Fitting a minibinder to a TerB family protein

The surface this minibinder covers is mostly helical. Small polar side chains lead to a nonpolar patch of alanine, leucine and valine beside a loop, with arginine at one end and acidic residues along a neighboring stretch. It belongs to a TerB family tellurite resistance protein from Flavobacterium, and the sequence here may be just one domain of it.

Target: MLNKGLRDEESIRIENTLRTLHALIFVPKFWNAEDTSLIDEQLKSFGLSLERTIEIPEEELILLLQQCHLDWNQQEQFADILIGLSQEKQFDFLGKALAIYQYIQKESKVFSFGINTKIASAKNKKP

Starting binder, 74 residues: SFTEEEQILIEALIAVLDSEKDEEEKGRLVARLAERIRAVSPPERWEAVAEAVIATQPDKESVRELLRKAGLLQ

Predicted complex (target, then binder):
Amino acid sequence: MLNKGLRDEESIRIENTLRTLHALIFVPKFWNAEDTSLIDEQLKSFGLSLERTIEIPEEELILLLQQCHLDWNQQEQFADILIGLSQEKQFDFLGKALAIYQYIQKESKVFSFGINTKIASAKNKKP
Amino acid sequence: SFTEEEQILIEALIAVLDSEKDEEEKGRLVARLAERIRAVSPPERWEAVAEAVIATQPDKESVRELLRKAGLLQ
């Protein structure tokens, strides 16, 4: 119970960060320099920034999410955020989002129609 | 009840206020999220949005003043 309590608090902090990122990216979609700075500040919770997320290899990103203790649902939310960011052409994150979705599908033992739909949608958006 | 966009923004405001971020960072995030509320929600609903956020908070006076500075309350 003691270790579970610490994991619960960590999971709450992760969820709060992901909710903040979701709102900044998806409601409304117009970004400015201040939004970019706020997004970077949230990404710091994962040891990232927009620049580092561009540079990091896919496999290293997946490992980083494990090291930050994101559960399967939180990893999916992070990939959703990457999809949202990739609407800006300078942030080509479709491949990384796809890699995370496929990792979840391969390594989790839970089937998800939602993830299958997201994988198909991401593949159709590739340039 | 609140729209999907309003609910996302309410939950984000609560997440920011519940975080361990310092006051300066919280202030910037609250101000930006409040701007988004004002963009997607008509003025007659802003007080209801603010009160929904305040209801979740232990220090209601501090949050009420922050939301007033952000333009959701008079």

All structures and binding changes here are computed, not measured, and reflect how a structure prediction model rates each variant's interface.

At the start, the binder's first helix runs along the target from N16 to V27. Its second helix meets target D35, L38 and E41 and reaches back toward L24 and P28. Each trial makes an edit to the running best, which is initially the starting binder.

Trial 1. A15L is disfavored by the calculation. Binder A15, in the first helix, rests against target N16. Leucine keeps that contact and also reaches target R19, so touching more of the target is not enough. A likely reading is that the helices sit too close here to accommodate a larger side chain comfortably.

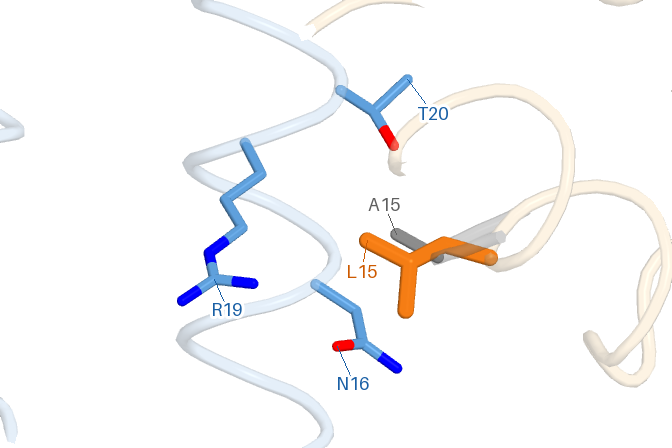
A15L beside target N16, R19 and T20, with the old side chain in gray, the new one in orange and target residues in blue. Each close-up shows one of several predicted models, with close polar atoms joined by dashes; the discussion ignores those that don't recur across predictions.

Trial 2. I8S is computed to be unfavorable. On the first helix, isoleucine lies across target H22, A23 and V27. With serine in its place, the model cannot position the binder reliably. A short, polar side chain probably leaves this largely nonpolar patch poorly covered.

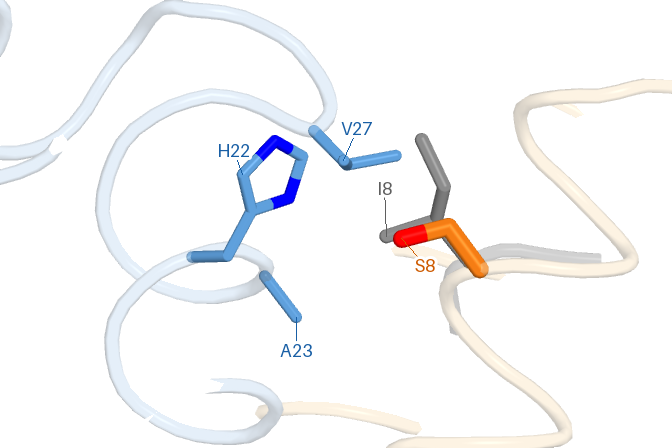
I8S with target H22, A23 and V27.

Trial 3. The calculation strongly disfavors L29R. This second-helix leucine leans on target L38, and the arginine variant has no dependable binding pose. Although the target has acidic residues nearby, they apparently do not make up for replacing a leucine-to-leucine contact with a long, charged side chain.

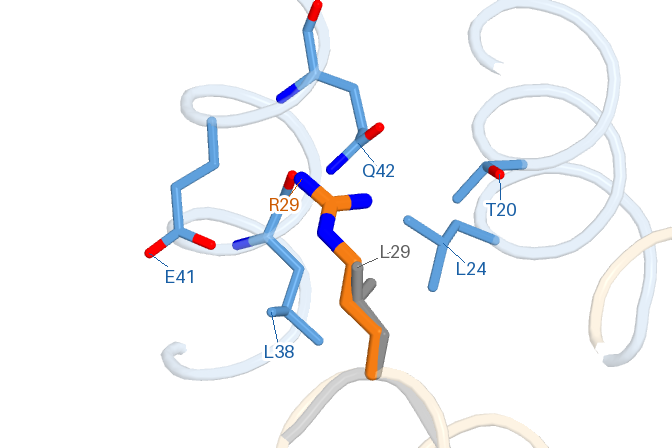
L29R laid onto the earlier design's pose, near target L24, L38 and E41.

Trial 4. R36P comes out of the calculation as unfavorable. From the second helix, arginine hydrogen-bonds to the backbone of target A23, L24 and V27, lies against L24, V27 and P28, and forms a salt bridge with D35. The proline variant docks differently, with P36 against target F30. Proline cannot donate those hydrogen bonds and tends to distort helices, and either could contribute.

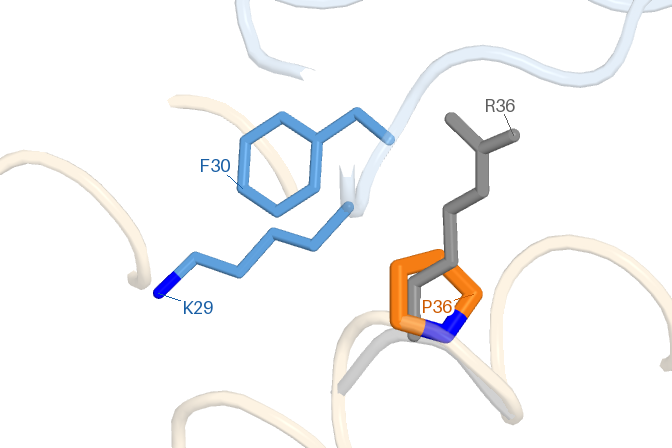
R36P near target K29 and F30, with the old binder laid onto the new pose.

Trial 5. E5D is favored by the calculation and joins the running best. Near the beginning of the first helix, both glutamate and aspartate touch target V27. The edit keeps the negative charge and shortens the side chain by a methylene group. Since the partner stays the same, the contacts do not explain the gain.

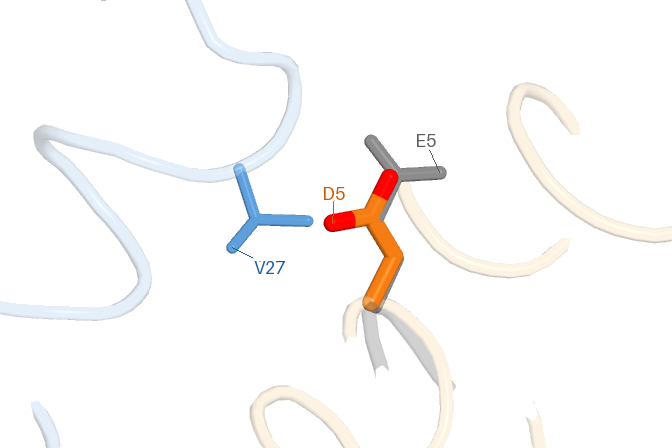
E5D next to target V27.

Trial 6. I8E is computed to be strongly unfavorable. Glutamate still meets target H22, A23 and V27, and it adds hydrogen bonds to H22 and the backbone of A23. Those bonds probably fail to repay the cost of drawing a charged group out of water. Taken with the serine result, this suggests that binder position 8 needs a nonpolar side chain.

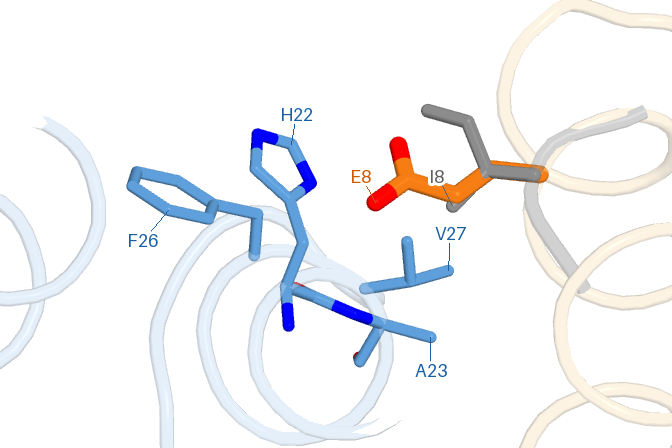
I8E among target H22, A23, F26 and V27.

Trial 7. L9Q is heavily disfavored by the calculation. Binder L9 joins D5 and I8 around target V27, and with glutamine there the predicted docking becomes uncertain. Glutamine is close to leucine in size but ends in a polar amide, so the likely loss is hydrophobic cover for the valine.

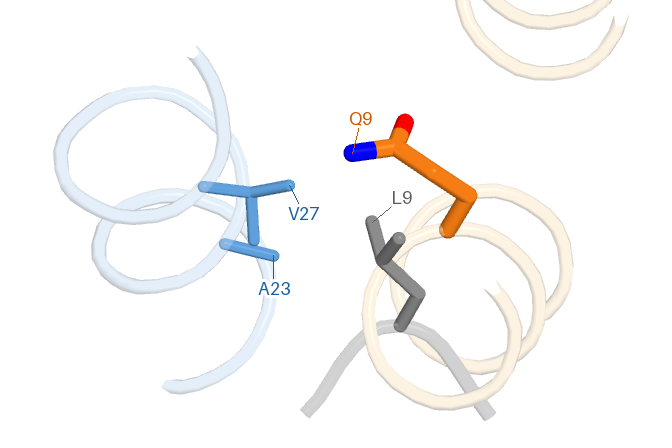
L9Q with target A23 and V27.

Trial 8. For A15N, the computed effect is very unfavorable. Where alanine simply touches target N16, asparagine also hydrogen-bonds to its side chain and backbone and to target T20. Elsewhere, however, binder I8 loses target H22, binder V16 loses T20, and binder K21 loses its hydrogen bond to Q42. Making room for the amide seems to disturb the wider fit.

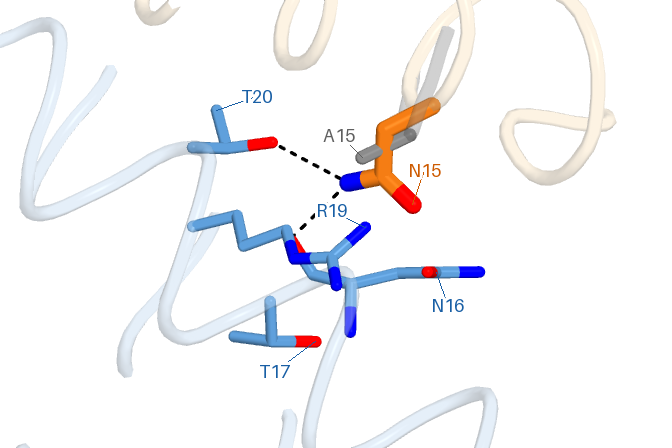
A15N facing target N16, T17, R19 and T20.

Trial 9. The calculation disfavors V16S. Valine on the first helix sits against target T20, whereas serine only grazes it, and the hydrogen bond from binder K21 to target Q42 disappears. Threonine has a methyl group as well as a hydroxyl, which may be why a small nonpolar partner suits it.

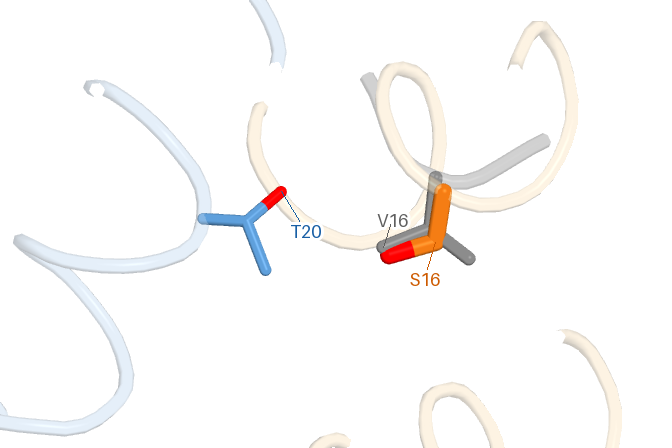
V16S opposite target T20.

Trial 10. D18L is computed to be unfavorable. This first-helix aspartate only brushes target N16, and leucine finds no consistent partner on the target. So small a contact change explains little, though leaving a greasy side chain exposed to water could carry a cost.

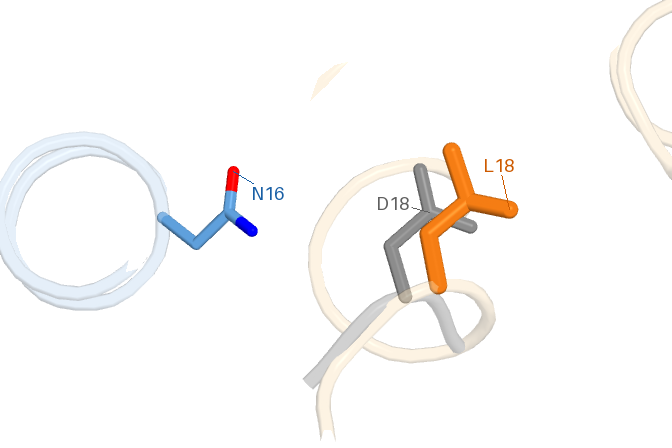
D18L near target N16.

Trial 11. E20R is disfavored by the calculation. Binder position 20 lies in the loop between the first two helices, and neither glutamate nor arginine keeps a contact with the target. The contacts offer no explanation, although the edit does reverse a charge in the vicinity of positively charged target R13.

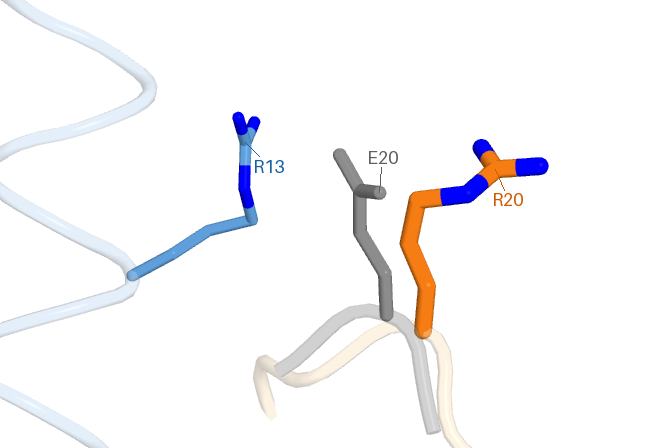
E20R and target R13.

Trial 12. At the same loop position, E20F is computed to be unfavorable. Unlike glutamate, phenylalanine reaches target R13 and rests against it. Aromatic rings often pair well with arginine, but this contact brings no net benefit. Both replacements remove the glutamate, so its charge or its effect on the loop may matter.

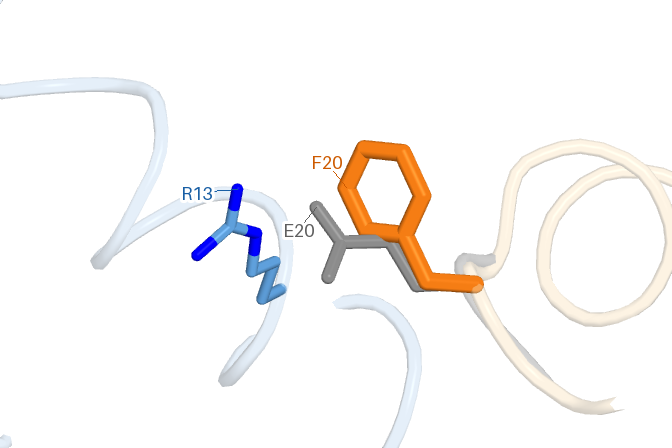
E20F alongside target R13.

Trial 13. The calculation strongly disfavors E11R. This first-helix glutamate forms a salt bridge with target R19 in the starting design, though the two hardly meet in the running best. Arginine holds no target contact, while binder R28 gains one with target L38. Repulsion between the new arginine and R19 is a plausible cause, since charges interact even without touching.

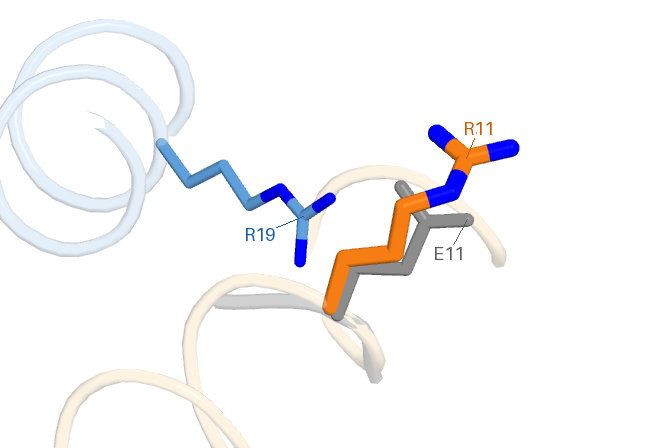
E11R across from target R19.

Trial 14. V16H is computed to be highly unfavorable. Histidine gives up valine's contact with target T20, which binder L29 now touches instead. Hydrogen bonds from binder K21 to target Q42 and from binder R36 to the target A23 backbone also vanish. With both serine and histidine faring worse, a compact nonpolar residue looks like the better match.

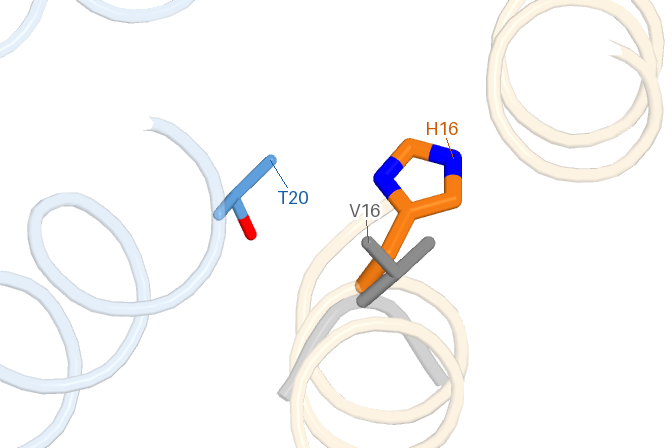
V16H with target T20.

Trial 15. A15E is strongly disfavored by the calculation. Alanine's close contact with target N16 gives way to a complex the model cannot place with confidence. Glutamate might in principle pair with nearby target R19, but like leucine and asparagine it is probably too large for this spot.

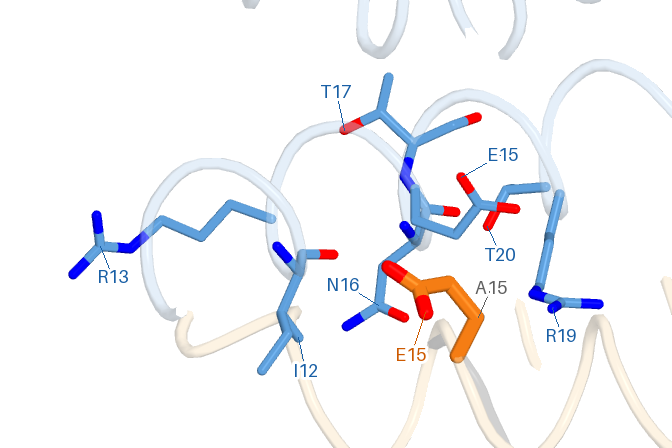
A15E laid onto the earlier design's pose, near target R13, N16, R19 and T20.

Trial 16. The computed effect of I8L is unfavorable. Leucine retains target H22 and V27 but misses A23, and binder V16 loses its contact with target T20. Leucine and isoleucine have the same atoms and differ in where they branch, so shape appears to count here along with hydrophobicity.

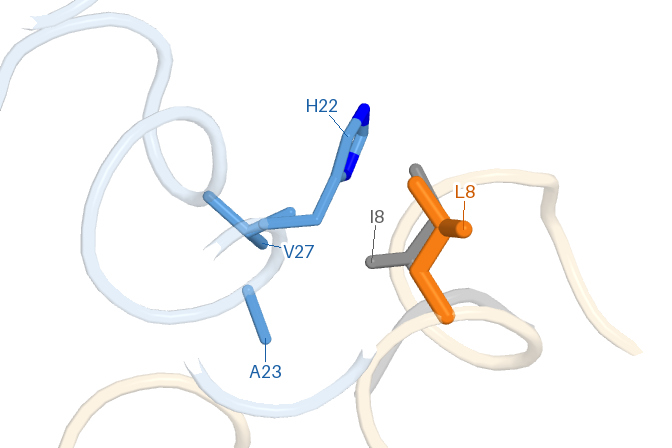
I8L beside target H22, A23 and V27.

Trial 17. A15L, now on the running best that carries D5, is computed to be strongly unfavorable. In trial 1 leucine still touches target N16 and R19, but here replacing the alanine leaves no reliable pose. Crowding remains the likely reason, and the size of the penalty seems to depend on the surrounding design.

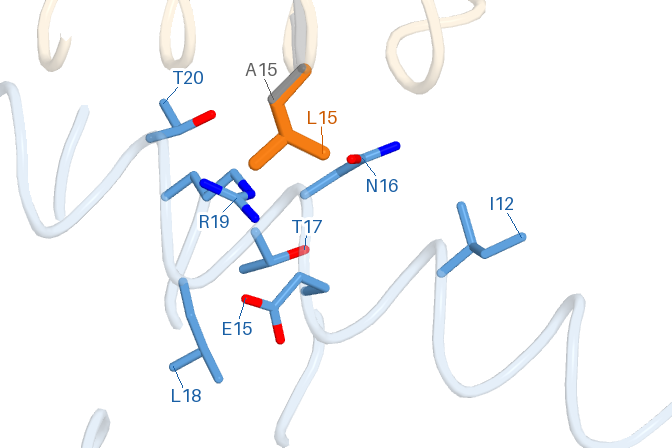
A15L laid onto the earlier design's pose, near target N16, R19 and T20.

Trial 18. The calculation favors I37V, which is carried forward with E5D. Neither side chain at this second-helix position makes a lasting target contact, yet the interface shifts. Binder S19 gains a hydrogen bond to target N16, binder V40 meets target P28, and binder R28 trades its salt bridge with target E41 for contact with L38. Binder K21 loses its bond to target Q42, and binder R36 no longer lies against target V27. The smaller side chain may let the helices settle differently.

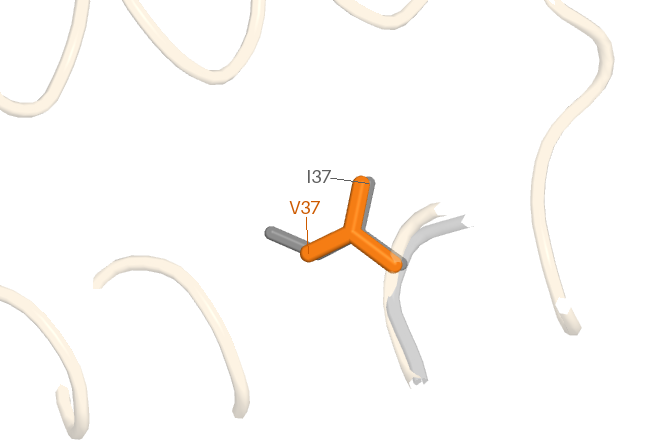
I37V, with no target residue close enough to be drawn.

Trial 19. R36I is strongly favored by the calculation and enters the running best. Gone are arginine's hydrogen bonds to the target backbone, its salt bridge with D35 and its contact with L24. Isoleucine instead nestles against target V27 and P28, while binder V40 leaves P28. A branched hydrocarbon plausibly suits this nonpolar ledge, avoiding both the cost of burying arginine's charge and the strain that proline puts on a helix.

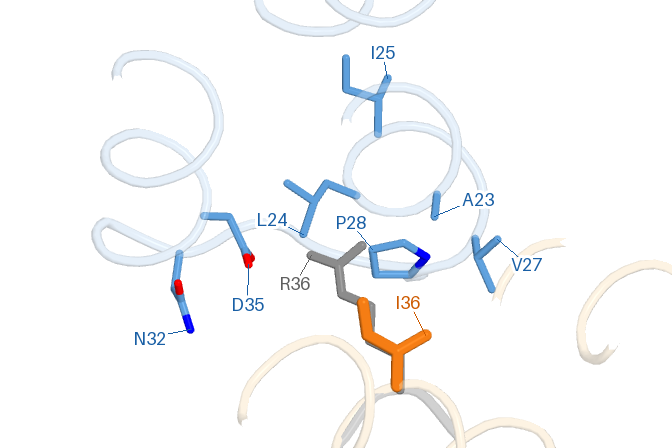
R36I with target A23, L24, V27, P28 and D35.

The best design overall is E5D + I37V + R36I. The calculation strongly favors it over the start, and its interface is predicted with confidence.

Final binder: SFTEDEQILIEALIAVLDSEKDEEEKGRLVARLAEIVRAVSPPERWEAVAEAVIATQPDKESVRELLRKAGLLQ

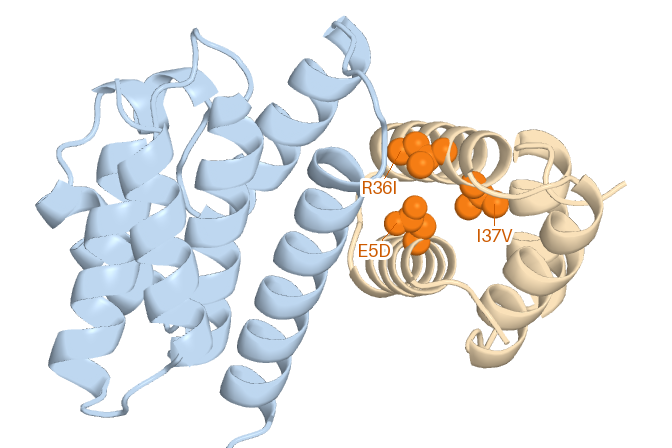
The final complex, with the target in pale blue, the binder in pale orange and the side chains that differ from the start as orange spheres.

The predictions favor a binder that covers the target's nonpolar patch with well-shaped hydrophobic side chains. Binder I8 spans target H22, A23 and V27, binder L9 adds cover for V27, and binder I36 takes V27 and P28. Beside them, aspartate is preferred to glutamate at position 5. Farther along, the fit calls for small residues, with binder A15 against target N16 and binder V16 against target T20. On the second helix, L29 meets target L38 and the untested L33 meets target L24, while valine at position 37 appears to help indirectly.

Complementary polar groups surround this core in the final model. Binder E11, R28 and R32 form salt bridges with target R19, E34 and D35, respectively, and binder S19 hydrogen-bonds to target N16, though only E11 among them is tested by an edit. The predictions argue against polar or charged replacements at binder positions 8, 9, 16 and 29, added bulk at 15, proline at 36, a positive charge at 11, and the tested replacements of the acidic residues at 18 and 20. On this surface, they reward a close nonpolar fit more than additional hydrogen bonds.